# Fitting a minibinder to an AMP-binding protein

The surface this binder covers is a mixed one, where helices bearing aromatic and aliphatic side chains meet a short strand, with charged and polar residues around the edges. It belongs to an AMP-binding protein from Gammaproteobacteria, and the 70-residue minibinder meets it mainly with two helices. All structures and effects on binding described here come from computer prediction, not from experiment.

Target sequence: MVTANRLPLEVFFEREKRHPQRRYLVQPIGGGRVEELSWGEVGDQARRAAAWLRSLDLPAGSRIAIISKNCAHWIVTDLAIWMAGHVSVPLYPNLTAESARQVLEHSESAVVFVGKLDDWPAMAPGVPEGIPTVALAL

Starting binder: SLSVSSIANILGQHLWLAKAIYQDEDPKQFVKNLKAFFKQIKEQLKPLMSPEDIEFFDKEADKIIKKFEN

This is the structural model for those sequences.
Amino acid sequence: MVTANRLPLEVFFEREKRHPQRRYLVQPIGGGRVEELSWGEVGDQARRAAAWLRSLDLPAGSRIAIISKNCAHWIVTDLAIWMAGHVSVPLYPNLTAESARQVLEHSESAVVFVGKLDDWPAMAPGVPEGIPTVALAL
Amino acid sequence: SLSVSSIANILGQHLWLAKAIYQDEDPKQFVKNLKAFFKQIKEQLKPLMSPEDIEFFDKEADKIIKKFEN
Repeated sequence: MVTANRLPLEVFFEREKRHPQRRYLVQPIGGGRVEELSWGEVGDQARRAAAWLRSLDLPAGSRIAIISKNCAHWIVTDLAIWMAGHVSVPLYPNLTAESARQVLEHSESAVVFVGKLDDWPAMAPGVPEGIPTVALAL
Repeated sequence: SLSVSSIANILGQHLWLAKAIYQDEDPKQFVKNLKAFFKQIKEQLKPLMSPEDIEFFDKEADKIIKKFEN
């Protein structure tokens, strides 16, 4: 038995079970306001997103892209992708449309999560037709 | 094939995830867990990587890991 090597999901579930009400992530939402998420709230959001991903019936190990600046809901989304048995492919949030298209095509991404971006309209034409785009909860 | 900048971003963003989740792990345990995580990512992405991409992946992963080995 090898218990020394633990993947992020195993550790997340342990921490969530141990202290579900403890504050974990803090997300600025503008106007000096913040959204605070406990371990349990992050887990609940991740499980909801994972259930949605599973409802798409994608082959195991499908690539799921995330285009977002670092934020709390990036963490939630990445956890959800791993929970659903898929592979997370984060893109730099400041790519050109052409560069984003290359990454999405080369990774064969099946879904694109779009989050916090300065100029999503400039990047959006890079997403290949037929690939669903889904907004992160902000 | 994936570009070198994409591989670097994938590893860097997943380091950020690892830090967010493993936060108070003992440093030796953190390194062991991070190695296992990068290995899992590598295996999942291997079908999309050329031999040159795999070499770059290994070099970038090792570079990150060495920052935590002392």

Each round alters the parent sequence, the best design so far, and is compared with it. Substituted residues are always the binder's.

## 1. Leucine 48 to tyrosine

Leu48, in the second helix, lies against the target's Arg63, Ser107 and Glu108. What does tyrosine do in such polar company?

Predicted binding is unchanged, so the parent sequence stays. Tyr48 hydrogen-bonds to Arg63 and also reaches the target's His106, but small contact losses elsewhere may offset this.

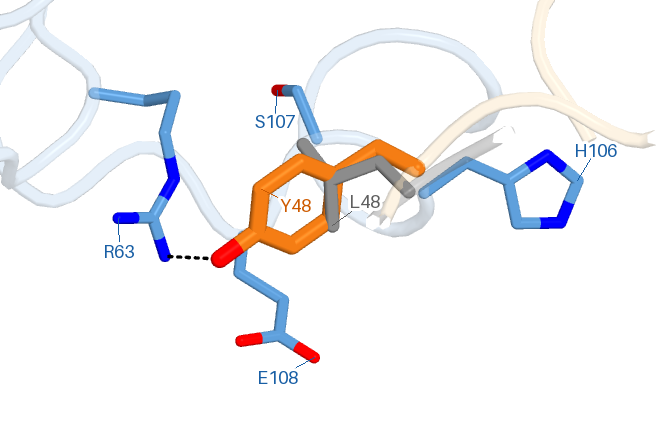
Leucine 48 to tyrosine beside Arg63, His106, Ser107 and Glu108, with the old side chain gray, the new one orange and target residues blue. In every panel, a dashed line is a polar contact in that particular model; the text goes by what most predictions agree on, which may be fewer bonds.

## 2. Serine 1 to valine, tryptophan 16 to tyrosine

Ser1 only grazes the target's His106, while Trp16, in the first helix, covers its Asn70, Cys71, Trp74 and Ile75. How do a greasier terminus and a smaller ring fare?

Computed binding holds level, and neither is kept. Val1 makes a backbone hydrogen bond to His106. Tyr16 gives up only Cys71, suggesting that a single ring covers enough.

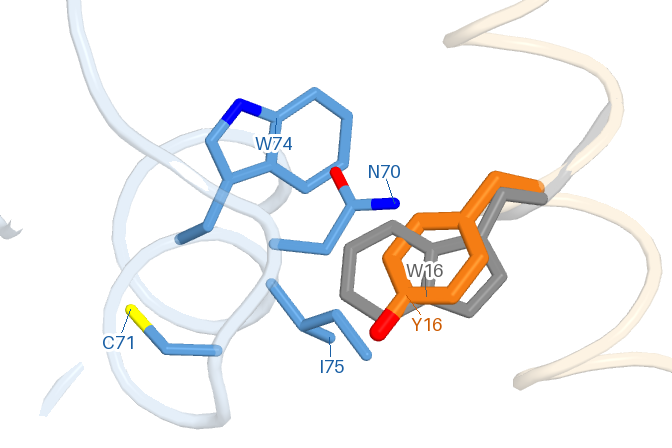
Tryptophan 16 to tyrosine, with the target's Asn70, Cys71, Trp74 and Ile75.

## 3. Isoleucine 10 to tyrosine, leucine 48 to valine

Ile10, in the first helix, rests on the target's Val89, and Leu48 on its Arg63, Ser107 and Glu108. What if one grows while the other shrinks?

The pair is predicted to weaken binding and is dropped. Tyr10 adds the target's Pro90. Val48 gains a backbone hydrogen bond to His106 but loses Arg63 and Glu108, and the binder's Leu45 leaves the target's Val87. Either substitution could be responsible.

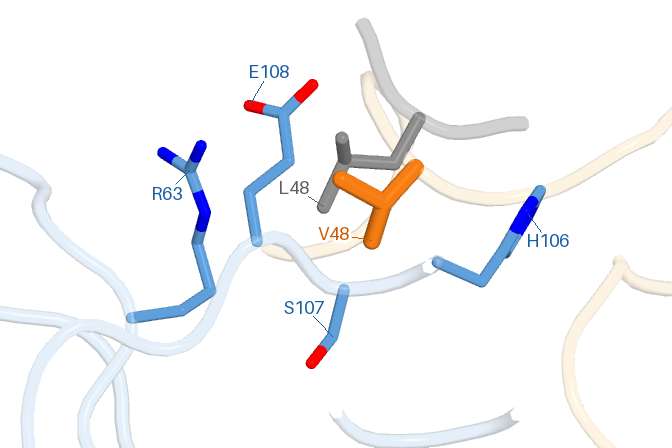
Leucine 48 to valine, with the target's Arg63, His106, Ser107 and Glu108.

## 4. Isoleucine 21 to tyrosine, glutamate 25 to aspartate

Ile21, late in the first helix, sits among the target's Pro8, Val11 and Phe12, its backbone bonded to Arg15. Glu25, in the following loop, forms salt bridges with the target's Arg6 and Arg15. What comes of a larger side chain and a shorter acid?

Computed binding goes down sharply, and both are discarded. Asp25 keeps the salt bridges. Tyr21 abandons Val11, Phe12 and Arg15 for the target's Ile75, Asp78 and Trp82, and the binder shifts. The ring is probably too large for the original niche, though it is not tested alone.

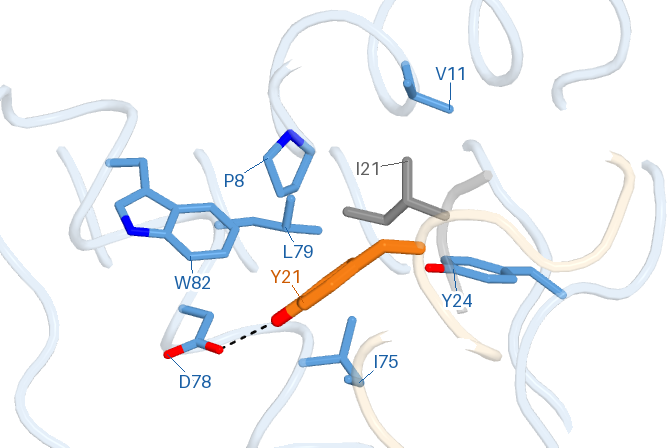
Isoleucine 21 to tyrosine, with target residues including Pro8, Val11, Ile75, Asp78 and Trp82.

## 5. Leucine 2 to valine, leucine 48 to tyrosine

Leu2, in the N-terminal loop, touches the target's His106 and Ser107, near Leu48's partners Arg63, Ser107 and Glu108. What happens when both leucines change?

This variant underperforms in silico and is set aside. Val2 makes no lasting contact, and Tyr48 holds only Arg63. Since Tyr48 alone is neutral, the likely cause is valine's shorter reach at position 2.

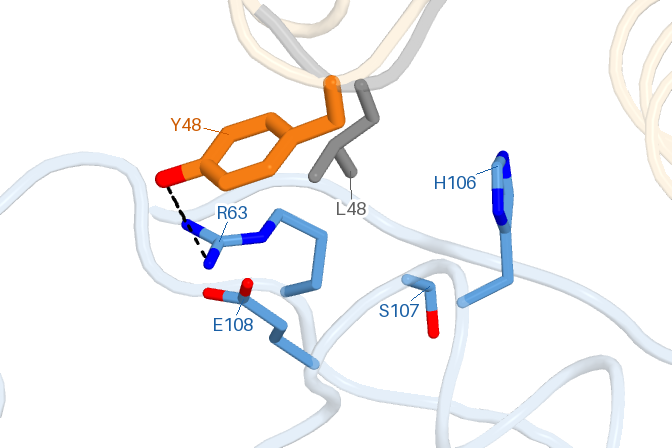
Leucine 48 to tyrosine, with the target's Arg63, His106, Ser107 and Glu108.

## 6. Isoleucine 10 to glutamine, phenylalanine 37 to tyrosine

Ile10 meets the target's Val89, and Phe37, in the second helix, meets its Pro8 and Trp82. How does extra polarity suit these spots?

Predicted binding is reduced, so the parent sequence stands. Tyr37 keeps both partners, whereas Gln10 merely brushes Val89 and Pro90. An amide may be a poor cover for that nonpolar patch.

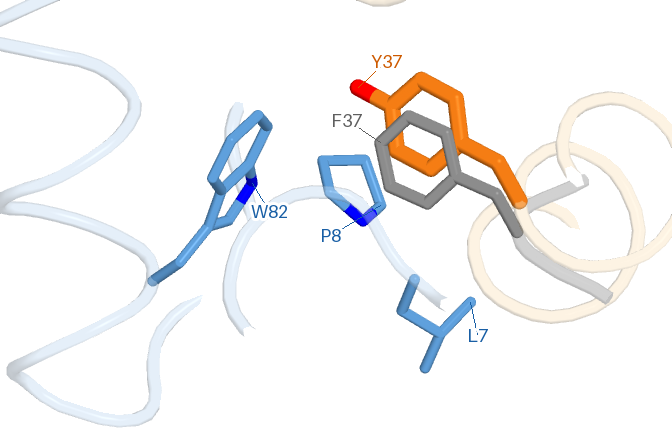
Phenylalanine 37 to tyrosine, with the target's Leu7, Pro8 and Trp82.

## 7. Phenylalanine 37 to tyrosine

Phe37 again starts against the target's Pro8 and Trp82. What does the hydroxyl do by itself?

It makes no real difference to computed binding and is not adopted. Tyr37 adds a hydrogen bond to Trp82, while a few contacts fade elsewhere. This points to Gln10 as the liability in round 6.

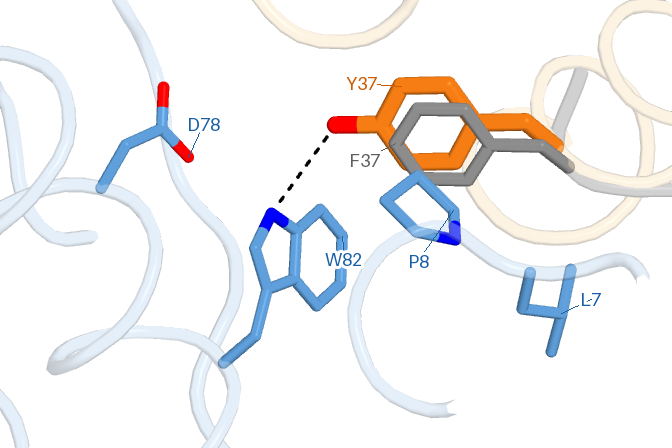
Phenylalanine 37 to tyrosine, with the target's Leu7, Pro8, Asp78 and Trp82.

## 8. Leucine 17 to tryptophan

Leu17, in the first helix, faces Trp74, Ile75 and Asp78 on a target helix. How does the largest side chain fit here?

The result is a poorer predicted binder and is not kept. Trp17 extends to the target's Pro8, Leu79 and Trp82, yet the binder's Leu2, His14 and Gln23 each lose a partner. The bulky indole may disturb how the binder sits.

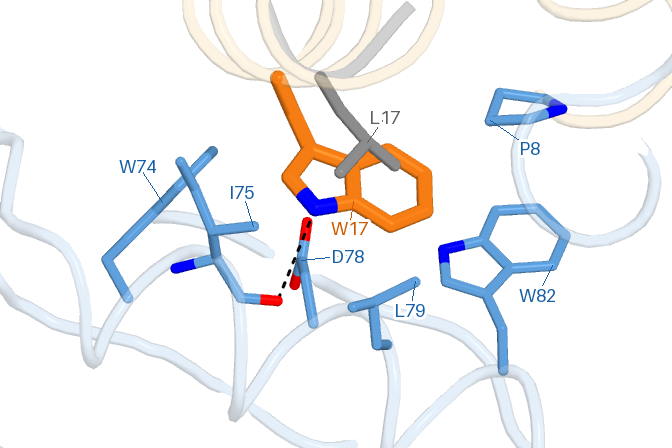
Leucine 17 to tryptophan, with the target's Pro8, Trp74, Ile75, Asp78, Leu79 and Trp82.

## 9. Isoleucine 10 to leucine

Ile10 leans on the target's Val89. Does it matter where the side chain branches?

Predicted binding stays about the same, and isoleucine remains. Leu10 touches the target's Pro90 instead, apparently an even trade of nonpolar contacts.

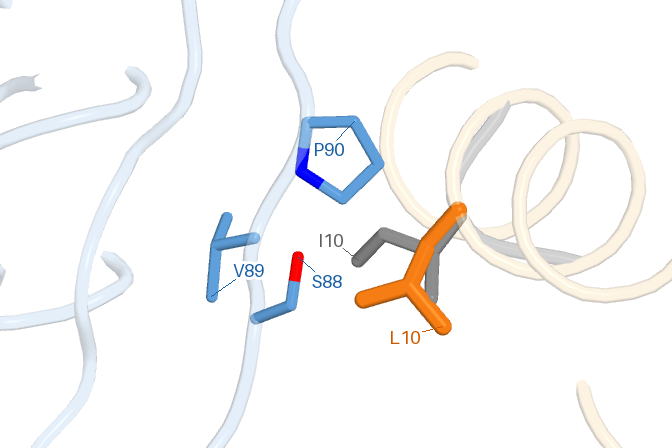
Isoleucine 10 to leucine, with the target's Ser88, Val89 and Pro90.

## 10. Isoleucine 10 to tryptophan, asparagine 33 to glutamate

Ile10 contacts the target's Val89, and Asn33, in the second helix, hydrogen-bonds to the backbone of its Arg6. What do added bulk and charge bring?

Computed binding goes down, and the pair is dropped. Trp10 covers Val89 and Pro90, bonding to the latter's backbone, and Glu33 swaps its hydrogen bond for a salt bridge with Arg6. The binder's His14 loses the target's Trp82 and Ser88, perhaps through crowding, but the blame cannot be assigned.

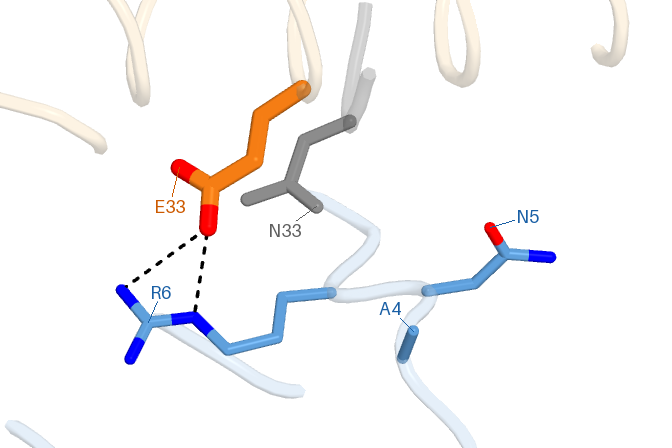
Asparagine 33 to glutamate, with the target's Ala4, Asn5 and Arg6.

## 11. Serine 1 to alanine, leucine 17 to arginine

Ser1 skims the target's His106, and Leu17 lies on its Trp74, Ile75 and Asp78. What does a positive charge do beside that aspartate?

The variant ties with the parent sequence in silico and goes no further. Ala1 bonds to His106 through its backbone. Arg17 forms a salt bridge with Asp78 and trades Ile75 for Pro90, but the cost of partly burying a charge may cancel the benefit.

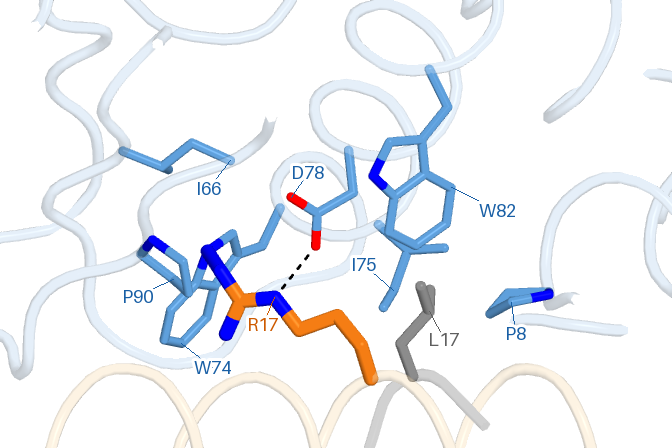
Leucine 17 to arginine, with target residues including Trp74, Ile75, Asp78 and Pro90.

## 12. Isoleucine 10 to methionine, tryptophan 16 to phenylalanine

Ile10 touches the target's Val89, and Trp16 spans its Asn70, Cys71, Trp74 and Ile75. How do other hydrophobic shapes compare?

Predicted binding is unchanged, and neither is retained. Met10 reaches both Val89 and Pro90, while Phe16, like tyrosine earlier, loses only Cys71. Both sites seem to allow some variety.

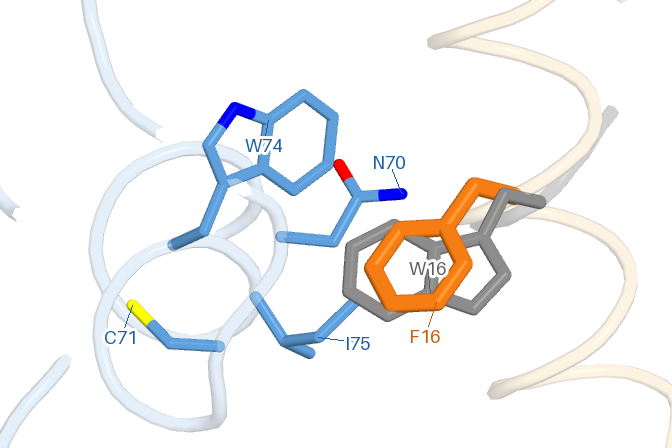
Tryptophan 16 to phenylalanine, with the target's Asn70, Cys71, Trp74 and Ile75.

## 13. Isoleucine 41 to tyrosine

Ile41, in the second helix, sits against the target's Trp82. What would a longer, aromatic side chain do?

Computed binding hardly moves, so isoleucine stays. Tyr41 leaves Trp82 for the target's Val87 and a hydrogen bond to the Ser88 backbone. The binder's His14 loses Trp82 and Ser88, so contacts seem to be redistributed without net gain.

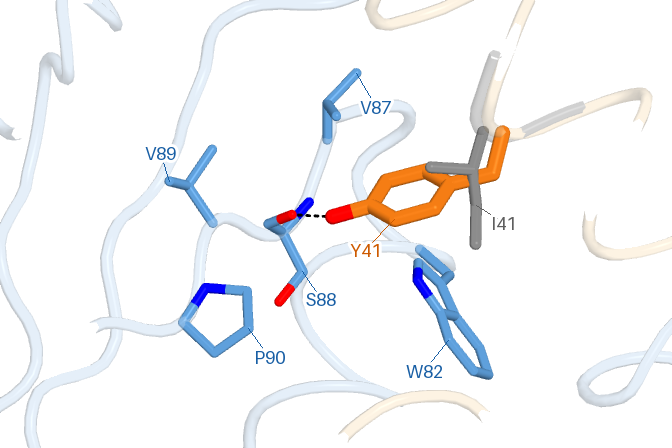
Isoleucine 41 to tyrosine, with the target's Trp82, Val87, Ser88, Val89 and Pro90.

## 14. Asparagine 9 to aspartate, leucine 48 to isoleucine

Asn9, in the first helix, touches the target's Tyr92 and hydrogen-bonds to its Pro90 backbone. Leu48 meets Arg63, Ser107 and Glu108. How much do these near-lookalike substitutions matter?

Predicted binding is much the same, and the parent sequence continues. Asp9, lacking the amide donor, loses the hydrogen bond, and Ile48 loses Glu108. Neither contact appears essential.

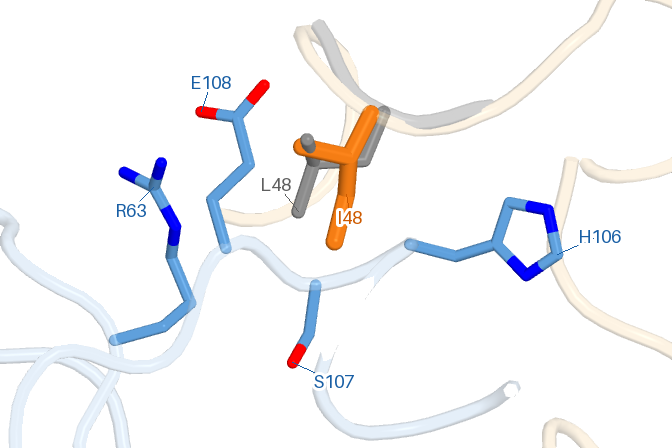
Leucine 48 to isoleucine, with the target's Arg63, His106, Ser107 and Glu108.

## 15. Leucine 17 to phenylalanine

Leu17 contacts the target's Trp74, Ile75 and Asp78. What does a plain benzene ring make of this site?

The substitution is predicted to strengthen binding and enters the parent sequence. Phe17 adds the target's Pro8, Leu79 and Trp82, and the binder's Ala20 settles on Ile75. Tryptophan reaches the same residues, so the difference is probably fit: phenylalanine fills the hollow without costing contacts elsewhere.

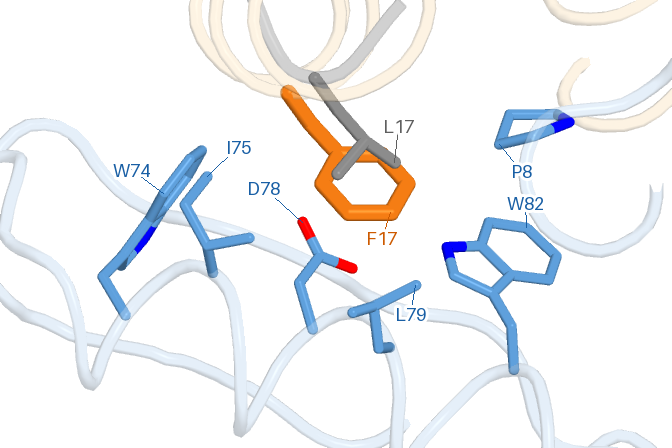
Leucine 17 to phenylalanine, with the target's Pro8, Trp74, Ile75, Asp78, Leu79 and Trp82.

## 16. Tryptophan 16 to phenylalanine, lysine 32 to glycine

Trp16 now touches the target's Asn70 and Trp74, while Lys32, in the second helix, scarcely reaches its Asn5. What follows from trimming both?

Computed binding is level with the new parent sequence, and neither is carried forward. Phe16 picks up Ile75, and Gly32 makes a backbone hydrogen bond to Asn5. The trimmed atoms seem to contribute little.

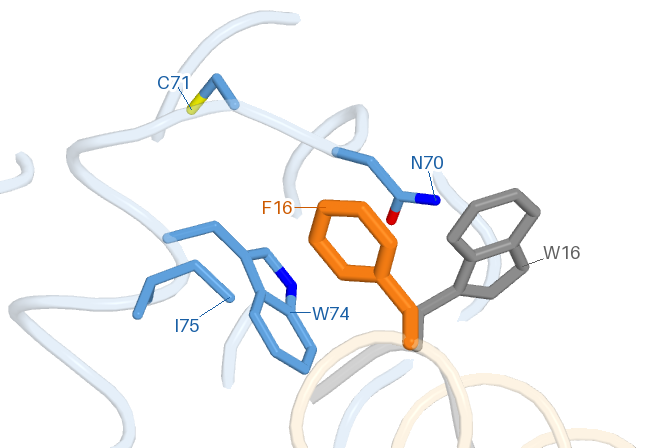
Tryptophan 16 to phenylalanine, with the target's Asn70, Cys71, Trp74 and Ile75.

## 17. Leucine 48 to arginine

Leu48 lies by the target's Ser107 and its oppositely charged Arg63 and Glu108. How does another charge fare among them?

Predicted binding is unchanged, and leucine remains. Arg48 forms a salt bridge with Glu108 but comes close to Arg63, so attraction and repulsion plausibly cancel.

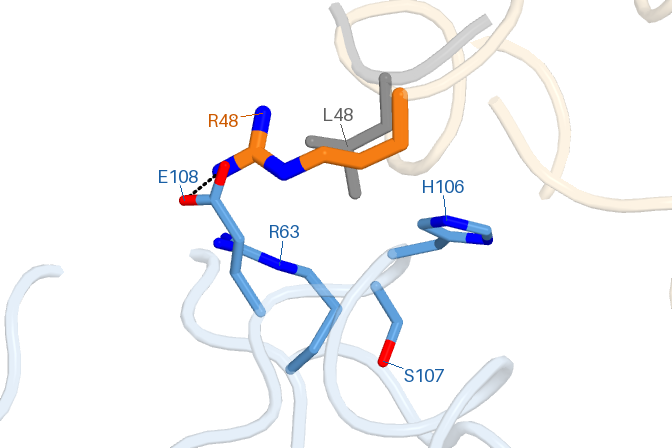
Leucine 48 to arginine, with the target's Arg63, His106, Ser107 and Glu108.

## 18. Histidine 14 to glutamine, isoleucine 21 to valine

His14, in the first helix, touches the target's Trp82, Ser88 and Pro90, bonding to the Ser88 backbone. Ile21 now contacts its Pro8, Val11, Phe12 and Leu79. What happens with a flexible amide and a smaller branch on either side of Phe17?

The pair outperforms the parent sequence in silico, and both are kept. Gln14 gives up Trp82 but hydrogen-bonds to the target's Asp78 and Ser88. Val21 releases Leu79 and restores the backbone bond to Arg15. Better polar pairing or more room for Phe17 could explain the gain, since neither substitution is tested alone.

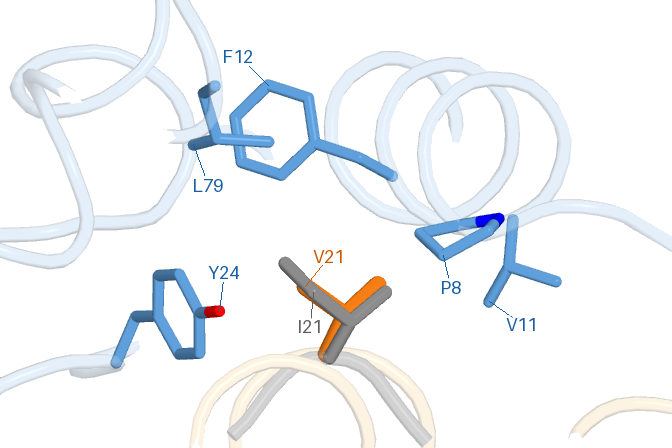
Isoleucine 21 to valine, with the target's Pro8, Val11, Phe12, Tyr24 and Leu79.

## What this target wants

The best design carries Gln14, Phe17 and Val21. It is a far better predicted binder than the start, with a confidently modelled interface.

Final binder: SLSVSSIANILGQQLWFAKAVYQDEDPKQFVKNLKAFFKQIKEQLKPLMSPEDIEFFDKEADKIIKKFEN

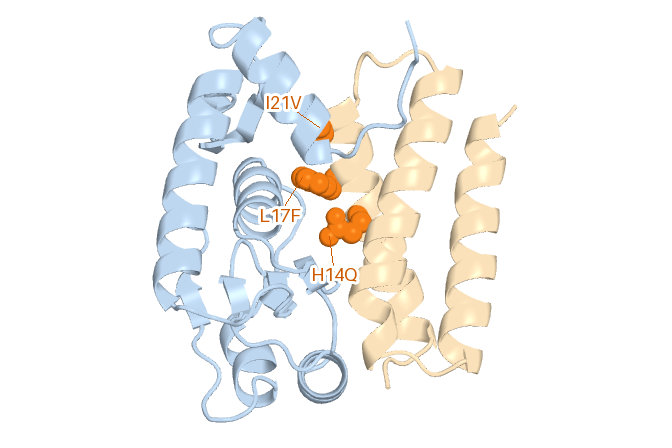
The final complex, with the target pale blue, the binder pale orange and side chains that differ from the start as orange spheres.

The predictions favor a carefully sized face on the binder's first helix. Position 17 does best with phenylalanine, in the hollow lined by the target's Pro8, Trp74, Ile75, Asp78, Leu79 and Trp82. They also favor glutamine at 14, bonding to Asp78 and Ser88, together with a small branched residue at 21. Position 10 suits a medium-sized nonpolar side chain, and position 16 accepts any aromatic ring tried.

Around this core, the binder's Leu2 reaches the target's His106 and Ser107, Glu25 pairs with Arg6 and Arg15, and Phe37 and Ile41 cover Trp82. At position 48, no polar or charged substitution improves computed binding over leucine.

The predictions argue against tryptophan at 17 and, less directly because these come paired with other changes, against tyrosine at 21, valine at 2, and glutamine or large rings at 10. On this surface, an extra hydrogen bond or salt bridge often brings no predicted gain, and a close fit appears to count for more.